The target was a ubiquitin-conjugating enzyme family protein from Parabasalia.

Target sequence: MVEPPRNFRLLDELETGEKDQDMPAGISFGLEDYSDMTLTNWIGTIFGMPKTCYDGRVYTIKIVCGPDYPKVAPKVNFVTKINLPFVDKNGHIKPAQFPLLGNWNSSTTILKILTEIYETMKKNPQLPQPSDGTF

Starting minibinder, 94 residues: SLVELENVLRYAMILLHMMEAASEEEVREYKYLYVKMGKRFKKQLDELAKDPEVKENWEVVVFEVEDTEDSLILTLIGRSKDGSKVFKKKVKKN

Computed backbone of the complex, before any changes:
Amino acid sequence: MVEPPRNFRLLDELETGEKDQDMPAGISFGLEDYSDMTLTNWIGTIFGMPKTCYDGRVYTIKIVCGPDYPKVAPKVNFVTKINLPFVDKNGHIKPAQFPLLGNWNSSTTILKILTEIYETMKKNPQLPQPSDGTF
Amino acid sequence: SLVELENVLRYAMILLHMMEAASEEEVREYKYLYVKMGKRFKKQLDELAKDPEVKENWEVVVFEVEDTEDSLILTLIGRSKDGSKVFKKKVKKN
Repeated sequence: MVEPPRNFRLLDELETGEKDQDMPAGISFGLEDYSDMTLTNWIGTIFGMPKTCYDGRVYTIKIVCGPDYPKVAPKVNFVTKINLPFVDKNGHIKPAQFPLLGNWNSSTTILKILTEIYETMKKNPQLPQPSDGTF
Repeated sequence: SLVELENVLRYAMILLHMMEAASEEEVREYKYLYVKMGKRFKKQLDELAKDPEVKENWEVVVFEVEDTEDSLILTLIGRSKDGSKVFKKKVKKN
């Protein structure tokens, strides 16, 4: 059985993130630095949903896909301040409270991670939020 | 569009860097992926090159996949007319 190497998987994910038609509304992602051929450092963006505690804010999320991705989960942290059950005081996602990272499956993608975050925000529309800023 | 063309040129360049960094054994093991992805980028670039906006702004856009029993050669040449953007790389593995 042959699994695609890391970089083939990540190149597919990059194509997905840059085709807006295939992206859920309010979510985007791409490389932090497009000159970095290692495909390691990614930025996800979630736009705060109208009529929620997130309204008017843009949430930047850093995703680091290490050398053993997708066998090993990426490291994921918020850059933009947010209050969510699975985000610690430094903006890092707590794996014990975020099963996609805590019970990692190699089929899980950057888009799936961001989609799950978006859905959790949607389920918590009135959660008190910190002042706008970064961690 | 010009943005879409530049994105696909960048994807093709990443693929070439991947192939260059890989050993000959790794390229042979995963040759089907290099060829499949290379042909997909070639098809995309060939279609984008027909766009009048691309023709107006780009001097040349070429991606070639040369798949033989004994070797794989991928070649990318992209050059904007004002010279500000150049994508040029050729990688051969036996």

The site centred on a helical stretch of the target, with hydrophobic F8, L11 and L14 beside acidic D12, E15 and E18. Target loops added P4, P5, Y34, M37 and L39, and the binder met this surface with its first two helices. All structures and outcomes below are model predictions, untested by experiment. Each step made one or more swaps in the incumbent, the best binder design so far.

## Step 1: K55R

K55R was predicted to be harmless, and the starting design remained the incumbent. Neither lysine nor arginine at this helix 3 position made steady contact with the target.

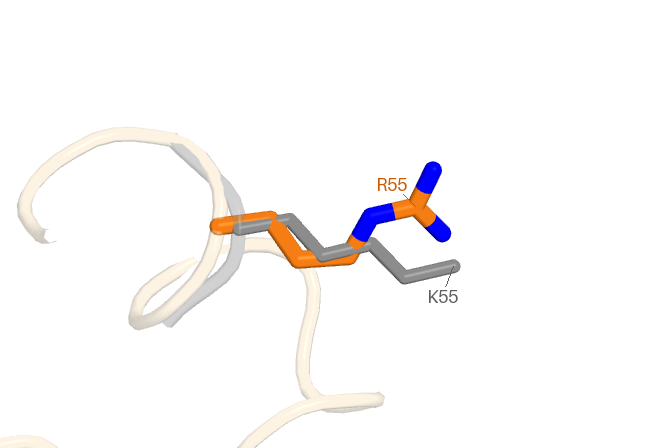
K55R, with the old side chain gray and the new one orange; target residues, blue in close-ups, are too distant to appear here. In every panel, a dashed line is a polar contact in that particular model; some don't hold up in repeat predictions, and the text doesn't count them.

## Step 2: Y30N, I73K, I77L

Together, Y30N, I73K and I77L were expected to help, and all three were carried forward. In binder helix 2, Y30 had rested against target P5. The smaller asparagine only grazed that proline, while binder L33 gained contact with it. Positions 73 and 77, in strand 2, had no lasting target contact before or after. The contacts did not clearly explain the gain, and no single swap could be credited.

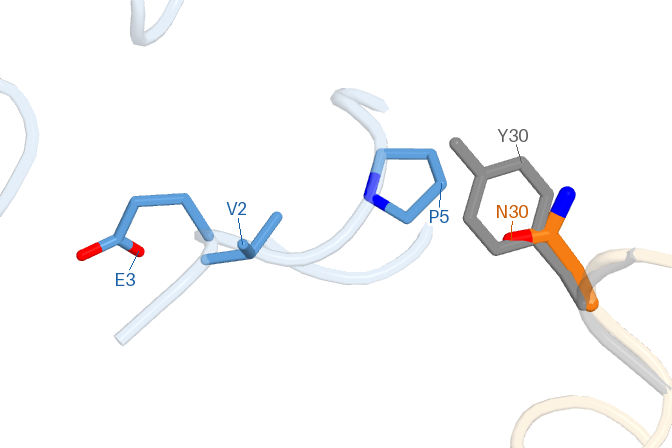
Y30N beside target V2, E3 and P5.

## Step 3: Y11R

Y11R was predicted to be very helpful and gave the new incumbent. The tyrosine, in helix 1, had lain against target L11, L14, E15 and E18, with a hydrogen bond to E18. Arginine kept the packing with L11, L14 and E15 and formed salt bridges to E15 and E18. Binder N7 also settled against target E18. Arginine probably suited this spot because its hydrocarbon stem could cover the leucines while its charged tip paired with the glutamates.

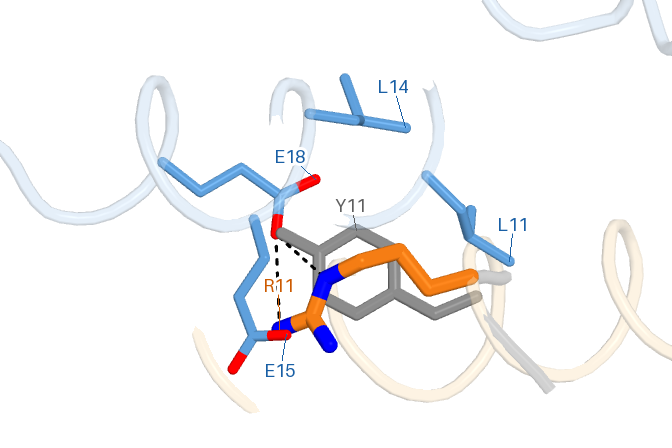
Y11R among target L11, L14, E15 and E18.

## Step 4: L33F, Y34F, T75V

The combination of L33F, Y34F and T75V was expected to make little difference and was not kept. In helix 2, binder F33 reached target V2 and P4 as well as the P5 and F8 that leucine had touched. Binder F34 still met target F8 without the hydroxyl, and position 75 in strand 2 stayed off the interface. Wider coverage of the target's N-terminus brought no evident benefit.

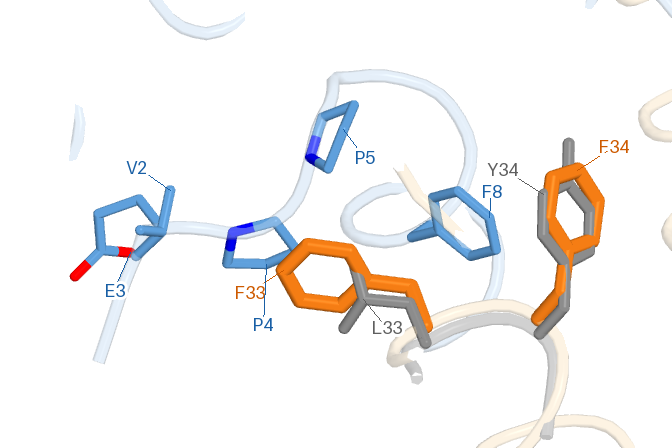
L33F and Y34F with target V2, P4, P5 and F8.

## Step 5: R11W, L33I, Y34A

R11W, L33I and Y34A were predicted to be very harmful as a set, so the incumbent stood. The variant could not be placed reliably on the target, leaving its contacts unknown. Tryptophan could not have supplied the salt bridges of binder R11, and alanine lacked the ring that had met target F8. Either loss, or the branched isoleucine at 33, may have contributed.

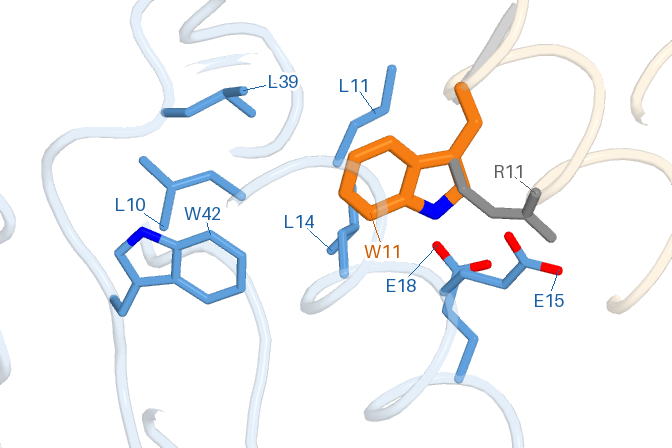
R11W laid onto the incumbent's pose, near target L11, L14, E15 and E18.

## Step 6: E69P

E69P was predicted to be neutral and was not adopted. This binder loop position had no steady target contact with either residue, and apparently tolerated proline's restricted backbone.

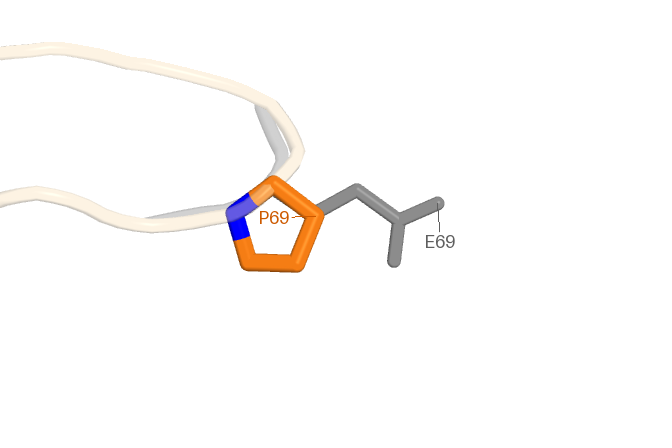
E69P, with no target residue near enough to draw.

## Step 7: N7K

N7K was expected neither to help nor to hurt, leaving the incumbent unchanged. In binder helix 1, asparagine had leaned on target E18. Lysine did the same and added a hydrogen bond to that residue's backbone, with no apparent return.

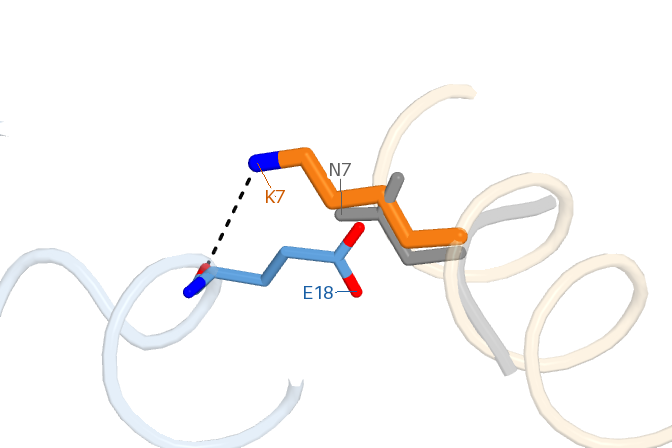
N7K next to target E18.

## Step 8: N7R

N7R was predicted to be harmless but no improvement, and was set aside. Arginine kept the contact with target E18, hydrogen-bonded to its backbone and formed a salt bridge with target D20. At the rim of a site, such a pair may barely repay the cost of shedding water and fixing a flexible side chain.

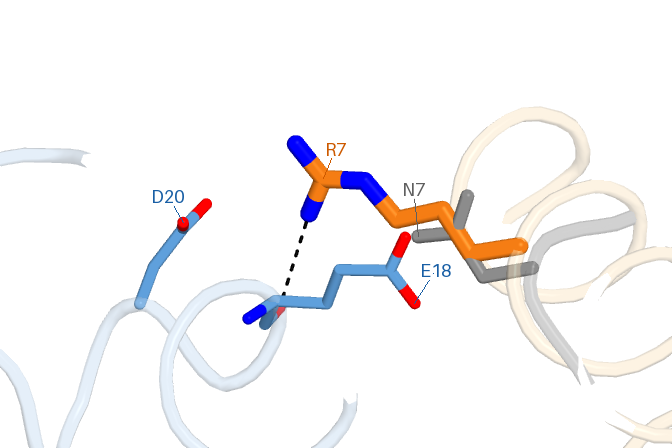
N7R with target E18 and D20.

## Step 9: R10Q

No real effect was expected from R10Q, and arginine stayed. In helix 1, binder R10 had lain against target Y34, whereas glutamine hydrogen-bonded to that residue's backbone. The positive charge at position 10 therefore seemed dispensable.

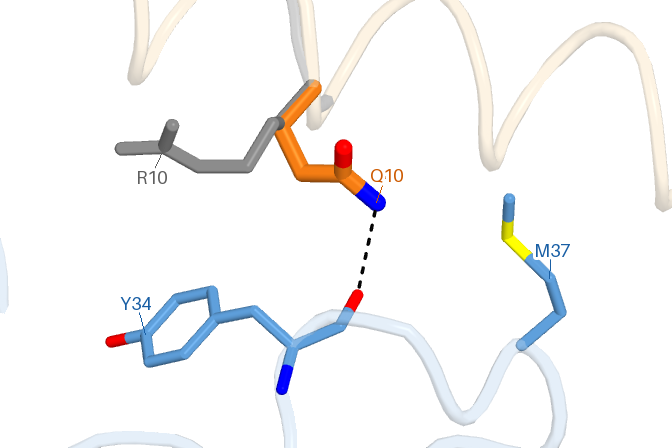
R10Q near target Y34 and M37.

## Step 10: K55R

K55R, now made in the current incumbent, was again predicted to be neutral and was not kept. Both side chains in helix 3 remained out of steady reach of the target.

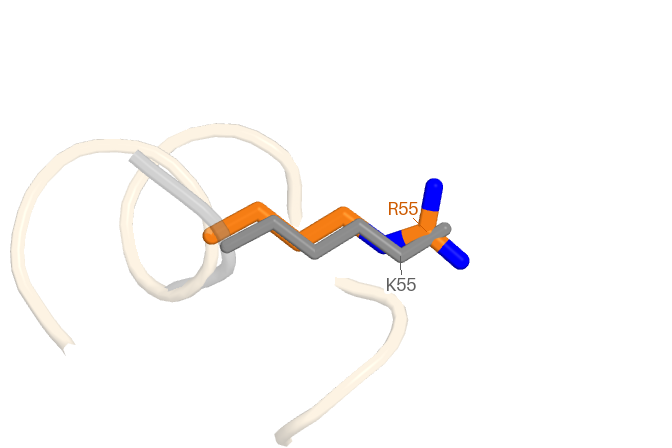
K55R, with no target residue within drawing distance.

## Step 11: R11L, L15R, M37Y

R11L, L15R and M37Y were expected to hurt badly and were discarded. No trustworthy bound arrangement emerged, so only the old contacts offered clues. The set removed the arginine paired with target E15 and E18, put a charge where binder L15 had touched target L11, and placed a rigid ring where binder M37 had fitted against target F8 and L11. Any of these could have been costly.

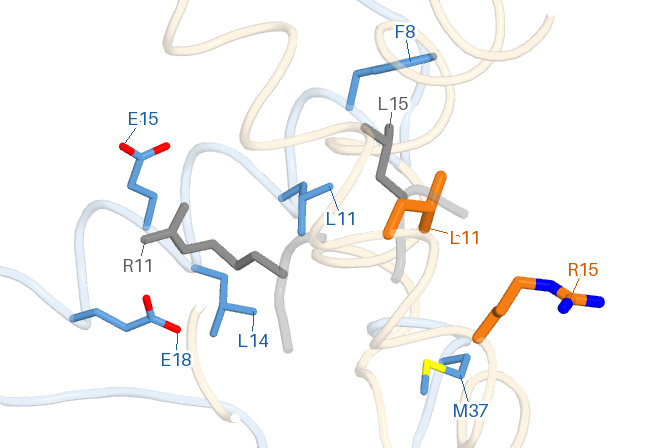
R11L and L15R overlaid on the incumbent's pose, with target F8, L11, E15 and E18.

## Step 12: Q44F

Q44F was predicted to be harmful and was dropped. In helix 2, binder Q44 had hydrogen-bonded to target E15. Phenylalanine pressed against that glutamate instead, and the salt bridge from binder R11 to E15 disappeared. A bulky nonpolar ring beside the carboxylate probably disturbed its pairing with the arginine.

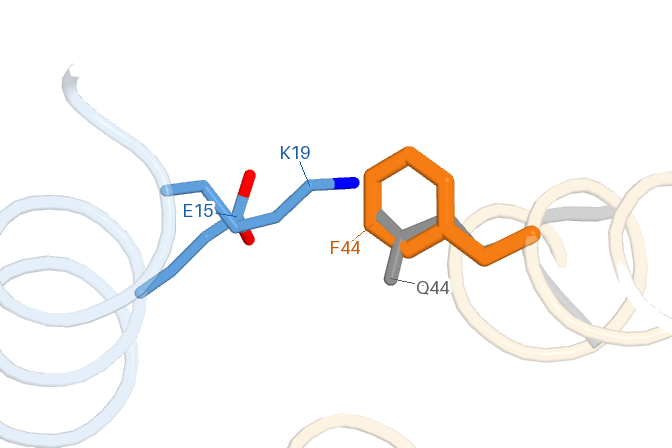
Q44F beside target E15 and K19.

## Step 13: Q44N

Q44N was predicted to be harmless, though it did not displace the incumbent. The shorter amide scarcely reached target E15. This suggested that glutamine's hydrogen bond mattered little in itself, and that phenylalanine had hurt by intruding on the charged pair.

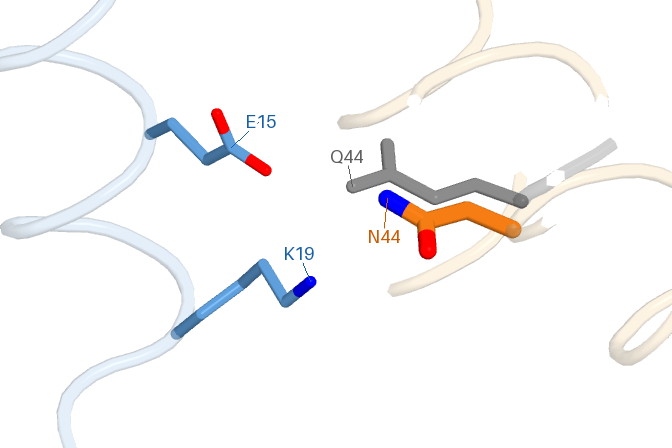
Q44N beside target E15 and K19.

## Step 14: N7Q

Little change was expected from N7Q, and it was not retained. Glutamine, one methylene longer than asparagine, rested on target E18 in much the same way.

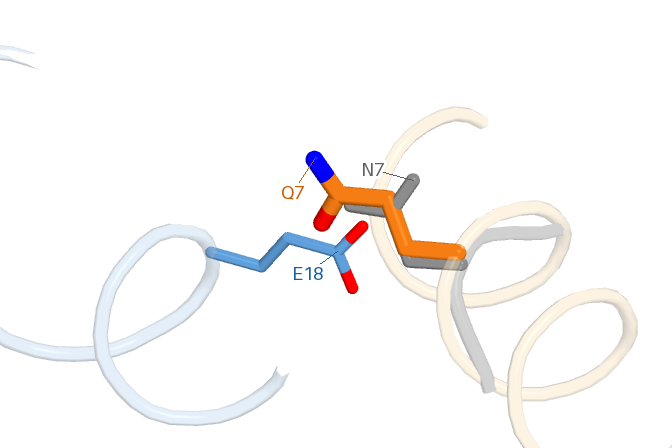
N7Q next to target E18.

## Step 15: R10I, R11L, N30I

Combined, R10I, R11L and N30I were predicted to be very harmful and were rejected. Binder I10 still touched target Y34, and binder I30 sat more closely against target P5 and F8 than asparagine had. Leucine at binder position 11 kept contact with target L14 and E15, but lost target L11 and the salt bridges to E15 and E18. Given step 3, that loss was the likeliest cause, although this variant did not isolate it.

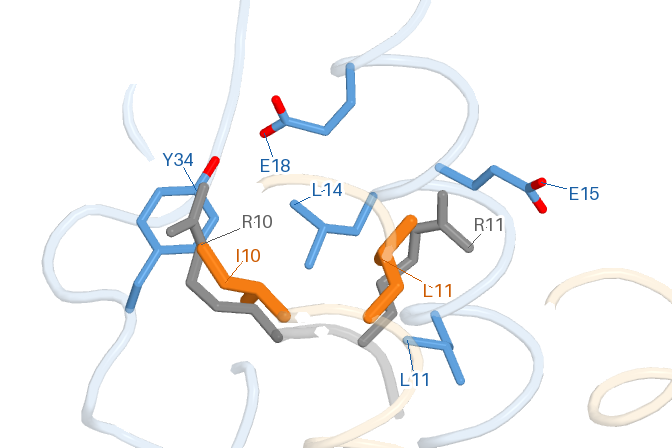
R11L and R10I with target L11, L14, E15, E18 and Y34.

## Step 16: I14V

I14V was expected to hurt, so isoleucine stayed. From helix 1, both residues touched target L11, M37 and L39, but with valine present, binder F41 lost its contact with target L11. That contact had also vanished without penalty in steps 4 and 9. More probably, valine, one carbon smaller, filled this hydrophobic patch less well.

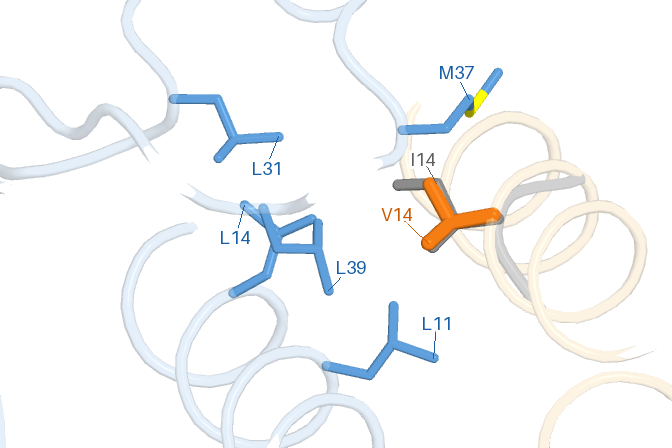
I14V among target L11, L14, L31, M37 and L39.

## Step 17: N7H

The prediction for N7H was neutral, and the incumbent held. Histidine lay against target E18, as every other residue tried at binder position 7 had done.

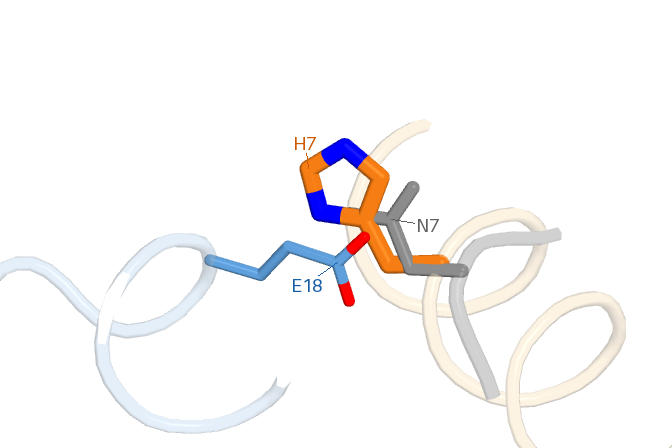
N7H next to target E18.

## Step 18: E29K, N30Y, L33F

E29K, N30Y and L33F, all in helix 2, were predicted to be harmless together but were not carried forward. Binder K29 brushed target V2, Y30 met target V2 and P5, and F33 spread across target V2, E3, P4 and F8. As in step 4, extra contact with the N-terminus brought no net gain, perhaps because that segment is flexible.

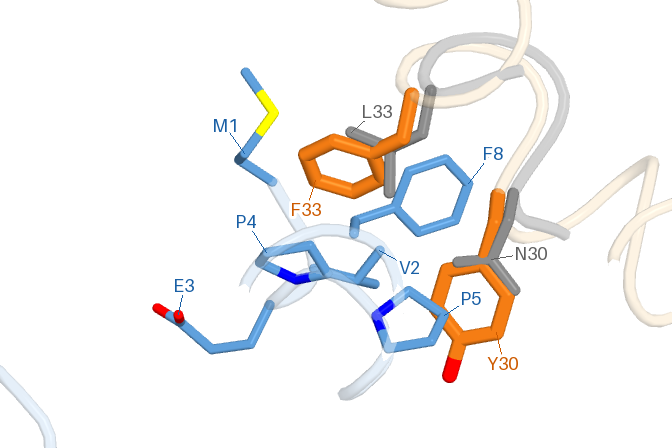
L33F and N30Y with target M1 through P5, and F8.

## Step 19: N7K, I14M, M37Q

As a group, N7K, I14M and M37Q were expected to hurt and were not kept. Binder K7 hydrogen-bonded to the backbone of target E18, and M14 added target L14 to the contacts isoleucine had made. Binder Q37 retained target L11 but lost F8, while binder R40 lost its salt bridge to target D12 and approached the like-charged target K19. Since N7K alone had been neutral, suspicion fell on the changed shape at 14 or the polar amide at 37, which could not be separated.

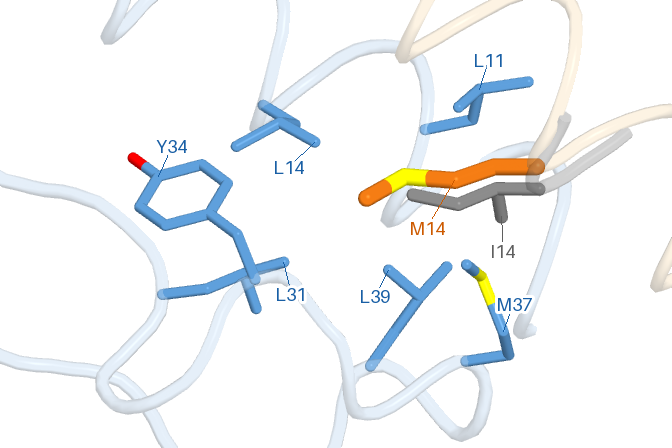
I14M among target L11, L14, L31, Y34, M37 and L39.

## The final design

The best design was the incumbent from step 3, carrying Y11R, Y30N, I73K and I77L. It was predicted to be far better than the start, with a confidently modelled interface.

Final sequence: SLVELENVLRRAMILLHMMEAASEEEVRENKYLYVKMGKRFKKQLDELAKDPEVKENWEVVVFEVEDTEDSLKLTLLGRSKDGSKVFKKKVKKN

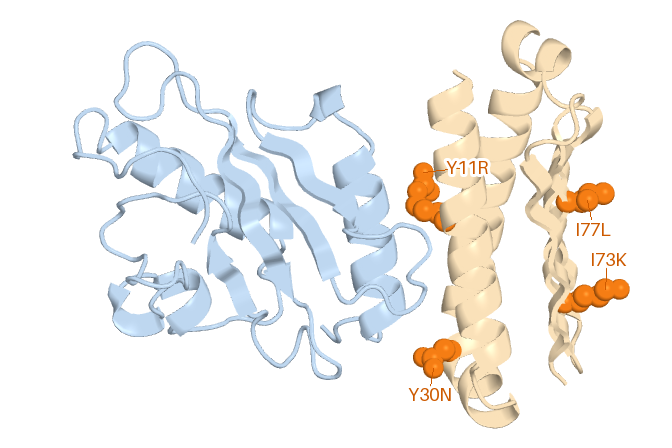
The final complex, with the target pale blue, the binder pale orange and side chains that differ from the start as orange spheres.

## What this target wants

The predictions favored a hydrophobic face over target F8 and L11, bordered by positive charge toward target D12, E15 and E18. The clearest preference was for arginine at binder position 11, spanning the target's leucines and glutamates. At binder position 14, isoleucine was favored over the smaller valine against target L11, M37 and L39. Binder L15, M18, L33, Y34, M37 and F41 completed the hydrophobic face, and binder R40 paired with target D12 and E15, though none of these was varied alone. Position 44 accepted either glutamine or asparagine.

The predictions disfavored shrinking binder I14, placing phenylalanine at 44, and every combination that removed R11. Charged or polar residues at binder positions 15 and 37 also looked risky, but were tried only alongside other swaps. Binder position 7 was tolerant and position 10 accepted glutamine, while added contacts at the rim or along the target's N-terminus offered no predicted advantage.